# Reshaping a nanobody against a NIPSNAP domain

A tryptophan set in a helix is the landmark of this site on a NIPSNAP domain-containing protein from Actinomycetes. The same surface offers a cluster of aspartates and a β-strand.

Target sequence: MKEAPEILQLRTYTVRDGLLDEWVERWRSDVVPLRRKWGFEIGGAWVDRERNQFVWLISYKGPGTFEERNAQYWASPERKAAGLDPDDYLLHTEDRTVEQHY

Starting nanobody (VHH) sequence: EVQLVESGGGVVQPGGSLRLSCAASGFTFSEAKMYWYRQAAGIERELIASISAESSTFYVKSVKGRFTISRDNSENTMYLQMNSLRAEDTGLYYCAKPKGPSGYGYGPNYTRDLYWGQGTLVTVSS

Modelled complex:
């Protein structure tokens, strides 16, 4: 049986001024557990305080595709109930599919 | 054409209250996420509160507990009730709406574009 390739995304968020620590707190409490429940792995998370940015790695091995599972996560009652709208915290997001070489 | 018209600004003493209104037209108000921003002299506009189409609210720490955002979809109007006003609340207050769907990612280099009102001046002084 052929497994779907693992997709690894590097995500860089530029956070609204003054909200970086609150974003990290909400991400840690509301996003991390739910992402893991939906089968995602989180490879790390970092802040860049000079640029007011939050950077993290997320991956998914299957079953199904990253894209399908990501859509289910966003549609889930739990994600909606968290009340965490990225538009309240984030000015800019950049999601890049990357390959691990080390 | 999207129009947003703020009103209700004025001069008030510290500790006082004001209620701002944002009259909206040119779009389906009941389906739009709406925002209040403010701008003090010499600095960038800052988000202070938002309200989703479902009336879910968000406040920045500096106004939480003092300001209340609300909406009346039958009147196409958003409100900001400002209590316990402080000198640092002085500034131009703008209502805003996103040009695209609220909460939806647009791609790898998403940058938020907003429609803006003209602003209403709030002055908090003794």
């Amino acid at each position: 049986m052929k497994e779907a390739p693992e997709i690894l995304q590097l995500r860089t968020y530029t956070v609204r001024d003054g909200l970086l620590d609150e974003w990290v707190e909400r991400w840690r409490s509301d996003v991390v557990p739910l992402r893991r429940k939906w089968g995602f792995e989180i490879g790390g998370a970092w802040v860049d305080r000079e640029r007011n940015q939050f950077v993290w790695l997320i991956s998914y091995k299957g079953p199904g595709t990253f894209e399908e599972r990501n859509a289910q996560y966003w549609a889930s009652p739990e994600r909606k109930a968290a009340g965490l709208d990225p538009d309240d915290y984030l000015l800019h997001t950049e999601d890049r599919t990357v390959e691990q070489h080390y | 054409e999207v129009q947003l018209v703020e009103s209700g600004g004025g001069v008030v003493q510290p500790g006082g209250s004001l209620r701002l209104s944002c009259a909206a037209s040119g779009f389906t108000f009941s389906e739009a996420k709406m925002y209040w921003y403010r701008q003090a002299a010499g600095i960038e506009r800052e988000l202070i509160a938002s309200i989703s189409a479902e009336s879910s609210t968000f406040y920045v720490k500096s106004v939480k507990g003092r300001f209340t955002i609300s909406r009346d979809n039958s009147e196409n109007t958003m409100y900001l009730q400002m209590n316990s006003l402080r000198a640092e609340d002085t500034g131009l207050y703008y209502c805003a709406k996103p040009k695209g769907p609220s909460g939806y990612g647009y791609g790898p280099n998403y940058t938020r574009d907003l429609y803006w009102g003209q602003g209403t001046l709030v002055t908090v002084s003794s």

Every structure and binding verdict here comes from computation, and none from experiment. Each candidate makes one mutation in the working design, the best binder so far, and is compared with it.

## 1. Asparagine 109 to tyrosine

With asparagine 109 changed to tyrosine in the binder's CDR3 loop, engagement with the target likely remains steady. Neither version has a reliable pose, so there are no contacts to interpret. Asn109 stays.

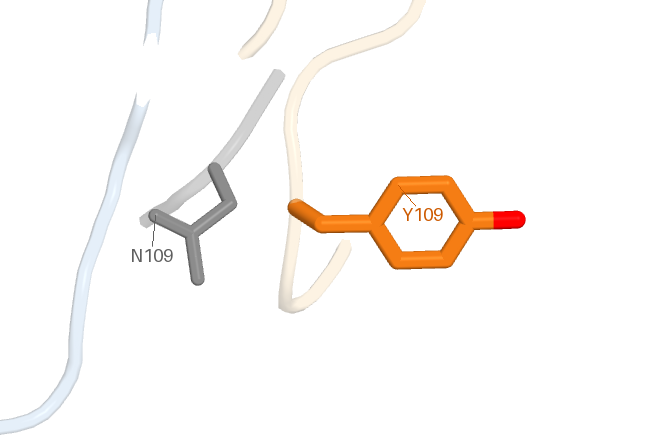
Asparagine 109 to tyrosine, old side chain gray and new orange, with no target residue (blue in other close-ups) near enough to draw. Only one of the repeated predictions is pictured each time, with dashes for its possible hydrogen bonds; the description keeps to bonds found in a majority of the models.

## 2. Phenylalanine 58 to asparagine

Phenylalanine 58 to asparagine, in CDR2, is a predicted loss. A small amide replaces a hydrophobic ring, but with both poses uncertain, no particular contact can be blamed.

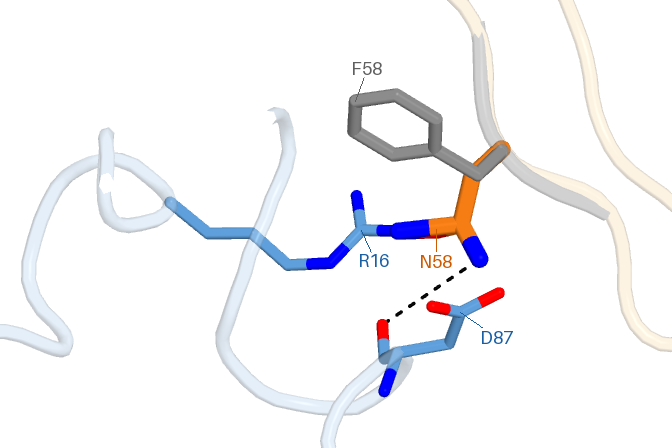
Phenylalanine 58 to asparagine, with target Arg16 and Asp87.

## 3. Tyrosine 104 to asparagine

Tyrosine 104 to asparagine, in CDR3, is thought to leave the binder about as able to bind. Its placement stays unresolved with or without the ring, and Tyr104 is kept.

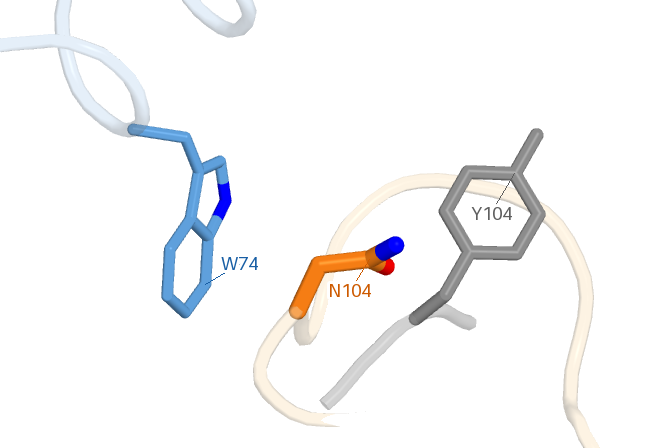
Tyrosine 104 to asparagine, with target Trp74.

## 4. Asparagine 109 to leucine

Built from the working design, the asparagine 109 to leucine candidate is predicted to be the weaker binder. Leucine is similar in size but lacks the hydrogen-bonding amide. Without a dependable pose, the cause remains open.

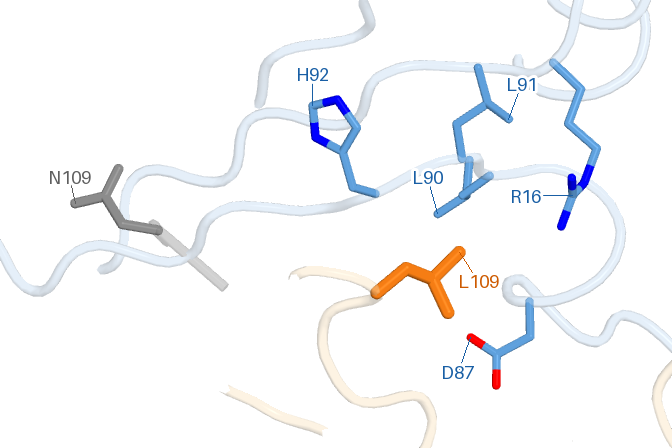
Asparagine 109 to leucine, with target Arg16, Asp87, Leu90, Leu91 and His92.

## 5. Proline 101 to leucine

Proline 101 to leucine, in CDR3, lowers the predicted affinity. Proline restricts the backbone, so replacing it may loosen the loop, though neither version docks clearly enough to tell.

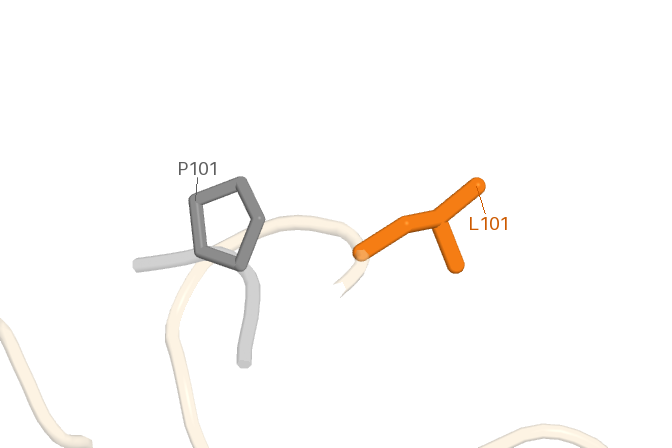
Proline 101 to leucine, with no target residue in drawing range.

## 6. Tyrosine 106 to serine

With tyrosine 106 changed to serine in CDR3, engagement likely intensifies. The binder now takes a credible pose, yet Ser106 makes no lasting contact with the target. Perhaps the bulky ring obstructs docking or favors another loop shape. Ser106 joins the working design.

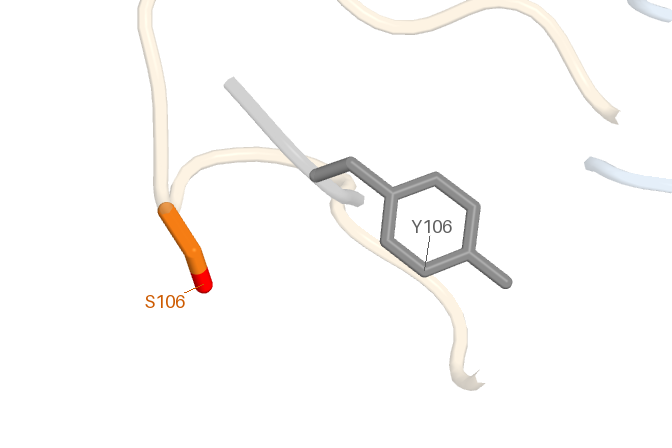
Tyrosine 106 to serine, with no target residue near enough to show.

## 7. Tyrosine 104 to serine

For tyrosine 104 to serine, the computed verdict is a loss. The tyrosine rests against target Trp74, Pro86, Asp87, Leu90 and Thr93 and hydrogen-bonds to Asp87. With serine, too short to span that patch, the pose becomes uncertain. Removing the ring may be harmless in candidate 3 because that binder has no settled interface to lose.

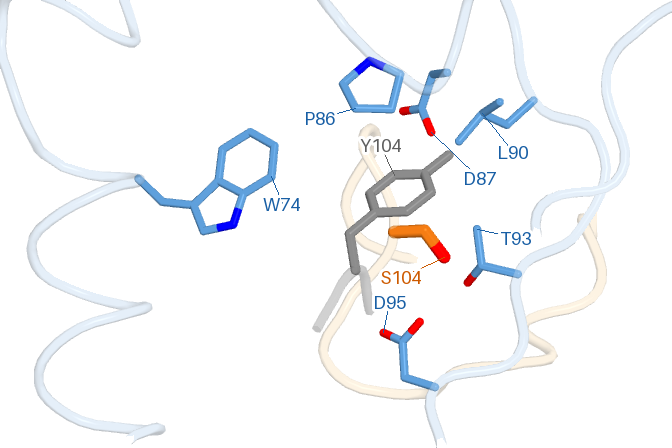
Tyrosine 104 to serine, with target Trp74, Pro86, Asp87, Leu90 and Thr93.

## 8. Phenylalanine 58 to tyrosine

Phenylalanine 58 to tyrosine is expected to leave the binder far less able to bind. Phe58 nestles against target Leu19, Asp88 and Tyr89, and one added hydroxyl leaves no reliable pose. The spot may lack room for it, or a partner to offset burying it.

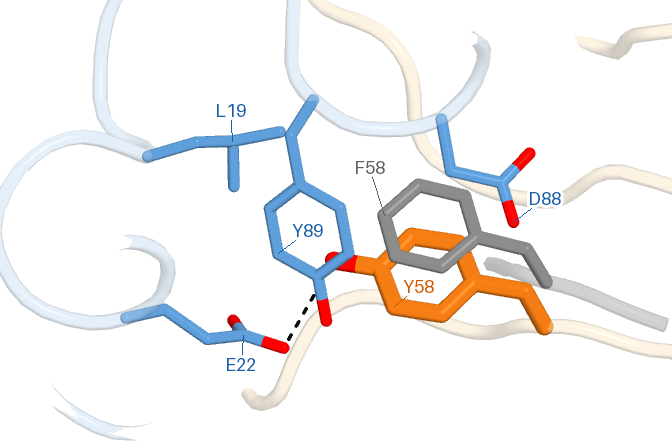
Phenylalanine 58 to tyrosine, with target Leu19, Glu22, Asp88 and Tyr89.

## 9. Phenylalanine 58 to asparagine

Now made alongside Ser106, phenylalanine 58 to asparagine gives a far weaker predicted binder. The defined pose disappears, probably because a small polar group cannot replace the ring against target Leu19, Asp88 and Tyr89.

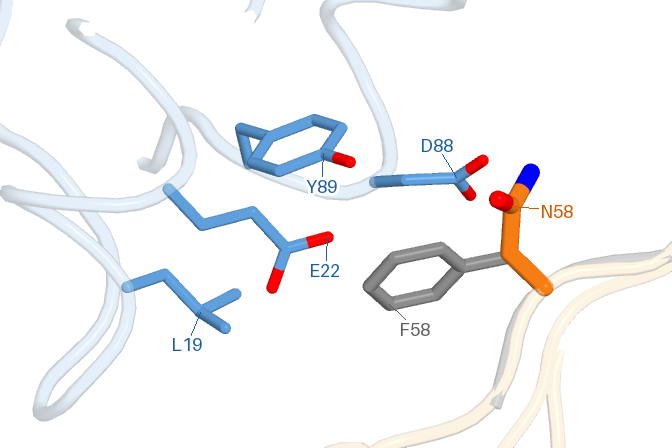
Phenylalanine 58 to asparagine, with target Leu19, Glu22, Asp88 and Tyr89.

## 10. Tyrosine 110 to serine

With tyrosine 110 to serine, in CDR3, modelled affinity is lower. Tyr110 uses its backbone to hydrogen-bond with target His92 and the backbone of Thr93. Serine could do the same, so these contacts do not explain why the pose turns doubtful. The ring may help shape the loop.

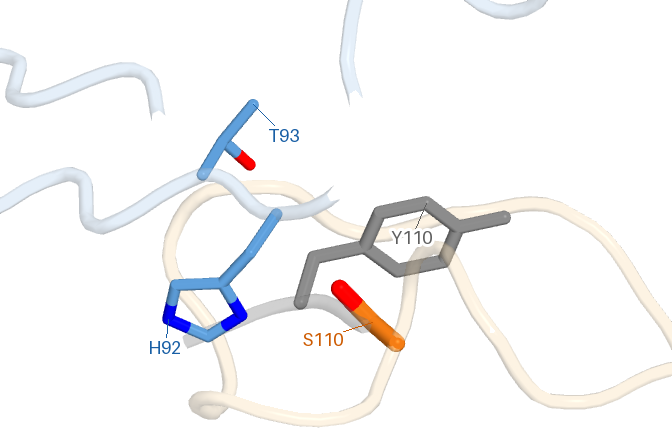
Tyrosine 110 to serine, with target His92 and Thr93.

## 11. Phenylalanine 58 to histidine

With phenylalanine 58 changed to histidine, engagement likely fades sharply. Packing against target Leu19, Asp88 and Tyr89 gives way to an uncertain placement. Histidine's ring is smaller and more polar, which suggests that aromatic character alone is not enough.

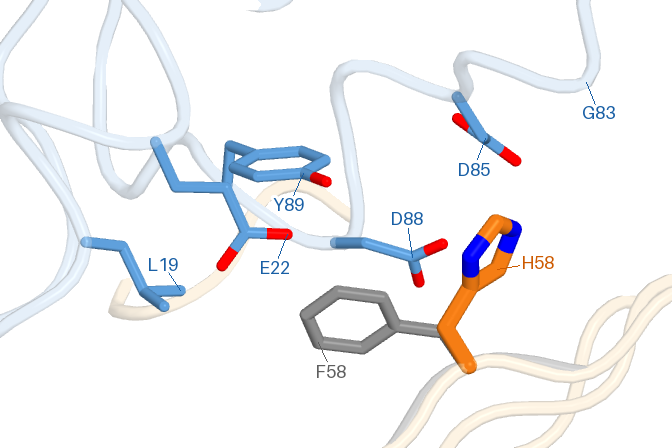
Phenylalanine 58 to histidine, with target residues including Leu19, Asp88 and Tyr89.

## 12. Phenylalanine 58 to arginine

Phenylalanine 58 to arginine is a large predicted loss. A positive charge might seem to suit target Asp88, but no convincing pose remains. A flexible, charged chain is presumably a poor substitute for a flat ring beside target Leu19 and Tyr89.

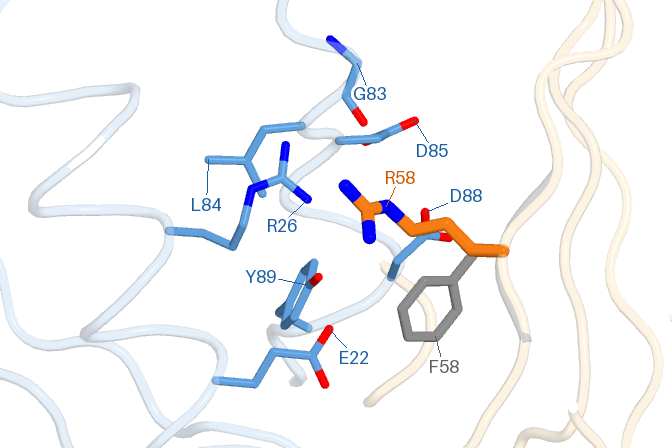
Phenylalanine 58 to arginine, with target residues including Glu22, Arg26, Asp85, Asp88 and Tyr89.

## 13. Arginine 112 to asparagine

Arginine 112 to asparagine, in CDR3, is thought to leave binding about as strong. Arg112 lies against target Asp87 and forms a salt bridge with it, whereas Asn112 has no consistent partner. Binder Tyr110 gains a hydrogen bond to that aspartate, which may compensate. The working design keeps Arg112.

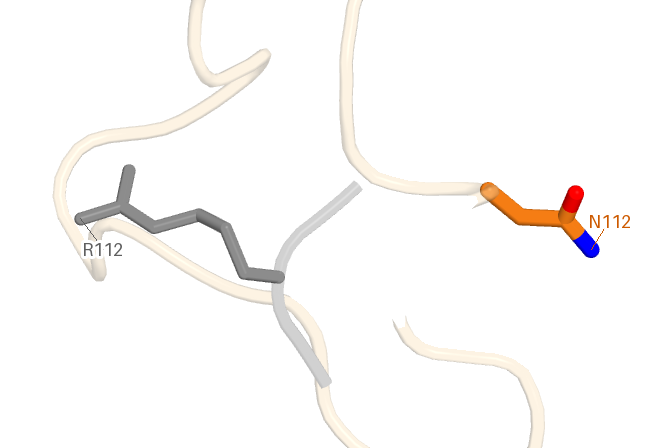
Arginine 112 to asparagine, with no target residue in drawing range.

## 14. Threonine 111 to asparagine

Threonine 111 to asparagine, in CDR3, yields a binder predicted to be neither stronger nor weaker. The hydrogen bond to target His92 goes and the pose shifts. Binder Tyr37 loses its hydrogen bond to target Arg16, and binder Tyr104 leaves target Pro86 and Leu90. These losses leave the even result unexplained. Thr111 stays.

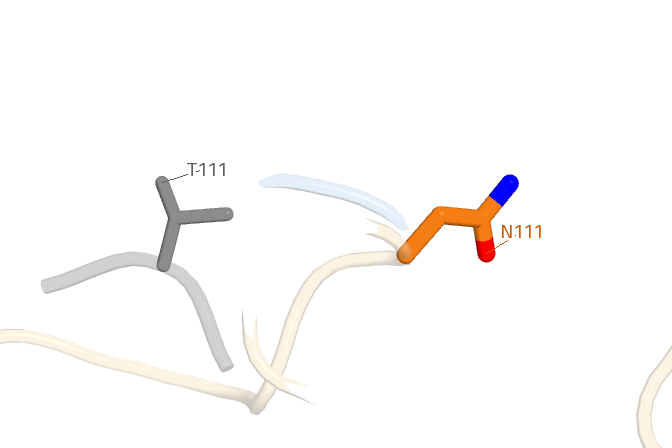
Threonine 111 to asparagine, with no target residue near enough to show.

## 15. Glycine 103 to phenylalanine

With glycine 103 to phenylalanine, in CDR3, predicted affinity is higher. Glycine makes no persistent contact, while the new ring leans on target Trp74. Pairing aromatic side chains shields hydrophobic surface from water, a plausible source of the gain. Phe103 is carried forward.

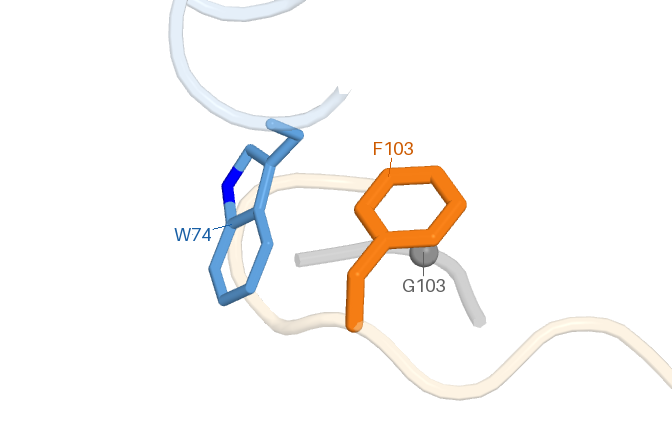
Glycine 103 to phenylalanine, with target Trp74.

## 16. Asparagine 109 to glycine

With asparagine 109 changed to glycine, engagement likely fades. Asn109 sits against target His92 and hydrogen-bonds to it, whereas glycine only grazes target Thr93. The binder shifts, and its Pro108 loses a backbone hydrogen bond with target Asp95. The amide may help hold the loop along the target's strand.

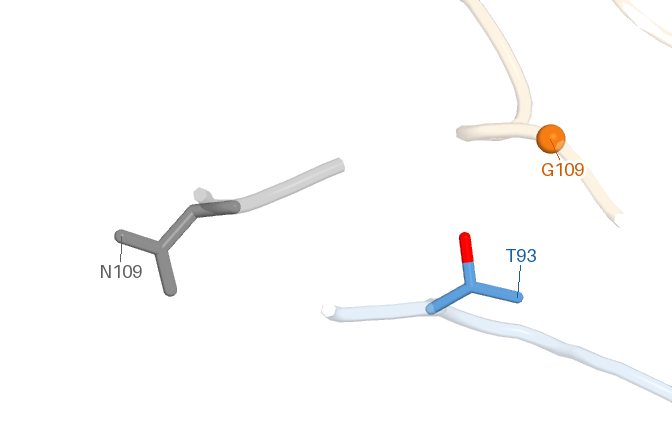
Asparagine 109 to glycine, with target Thr93.

## 17. Phenylalanine 58 to tyrosine

Phenylalanine 58 to tyrosine, now with Phe103 present, is again a large computed loss. Phe58 contacts target Asp88 and Tyr89, while the tyrosine version cannot be placed reliably. The added CDR3 ring apparently does not make up for the hydroxyl.

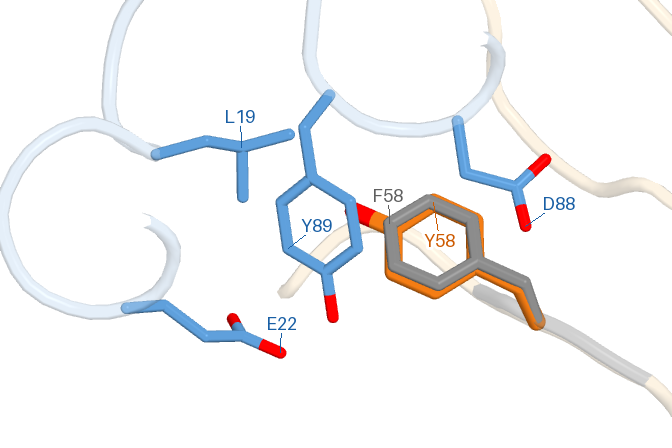
Phenylalanine 58 to tyrosine, with target Leu19, Glu22, Asp88 and Tyr89.

## 18. Arginine 112 to leucine

Arginine 112 to leucine is expected to leave the binder far better able to bind. The salt bridge to target Asp87 goes, but Leu112 packs against target Leu91 and their backbones hydrogen-bond. Binder Lys33 now touches target Asp87, and binder Tyr35 hydrogen-bonds to that aspartate's backbone. Since asparagine is neutral here in an earlier working design, the gain probably reflects leucine's hydrophobic fit more than the removal of charge. Leu112 is kept.

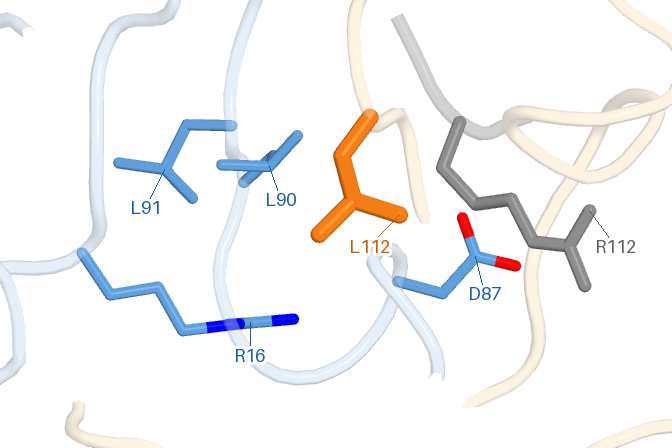
Arginine 112 to leucine, with target Arg16, Asp87, Leu90 and Leu91.

## What this target wants from a binder

The best design combines tyrosine 106 to serine, glycine 103 to phenylalanine and arginine 112 to leucine. Its interface is modelled with confidence, and it is predicted to bind far better than the start.

Final sequence: EVQLVESGGGVVQPGGSLRLSCAASGFTFSEAKMYWYRQAAGIERELIASISAESSTFYVKSVKGRFTISRDNSENTMYLQMNSLRAEDTGLYYCAKPKGPSFYGSGPNYTLDLYWGQGTLVTVSS

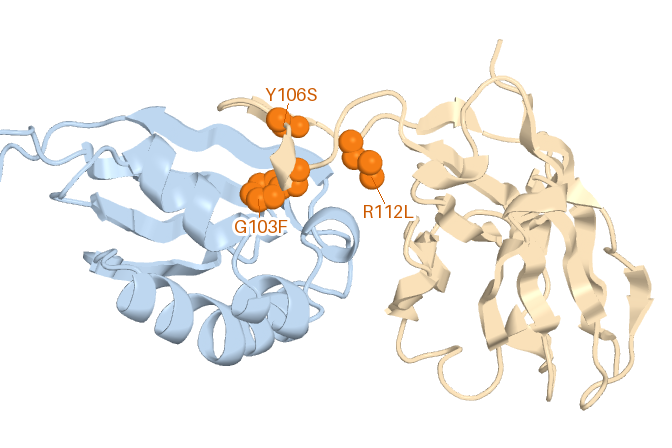
The whole final complex, target pale blue and binder pale orange, with side chains that differ from the start as orange spheres.

The predictions favor a CDR3 that runs along the target's strand, pairing the backbones of binder Pro108, Tyr110 and Leu112 with target Asp95, Thr93 and Leu91, respectively. They prefer hydrophobic leucine at 112 and an aromatic ring at 103. In the final model, binder Phe103 covers target Tyr13, Trp74, Pro86, Leu90 and Thr93, while binder Tyr104 also meets the tryptophan.

Polar side chains serve the target's charged residues. Binder Lys33 forms salt bridges with target Asp85 and Asp88, and binder Tyr35, Ser50 and Tyr37 hydrogen-bond to target Asp87, Asp88 and Arg16, respectively, though no candidate tests these positions.

The firmest predicted preference is for phenylalanine at binder position 58, against target Asp88 and Tyr89, where every more polar replacement tried fares badly. Within CDR3, the predictions favor a small serine over tyrosine at 106, and advise against serine at 104 or 110, leucine at 101, and leucine or glycine at 109.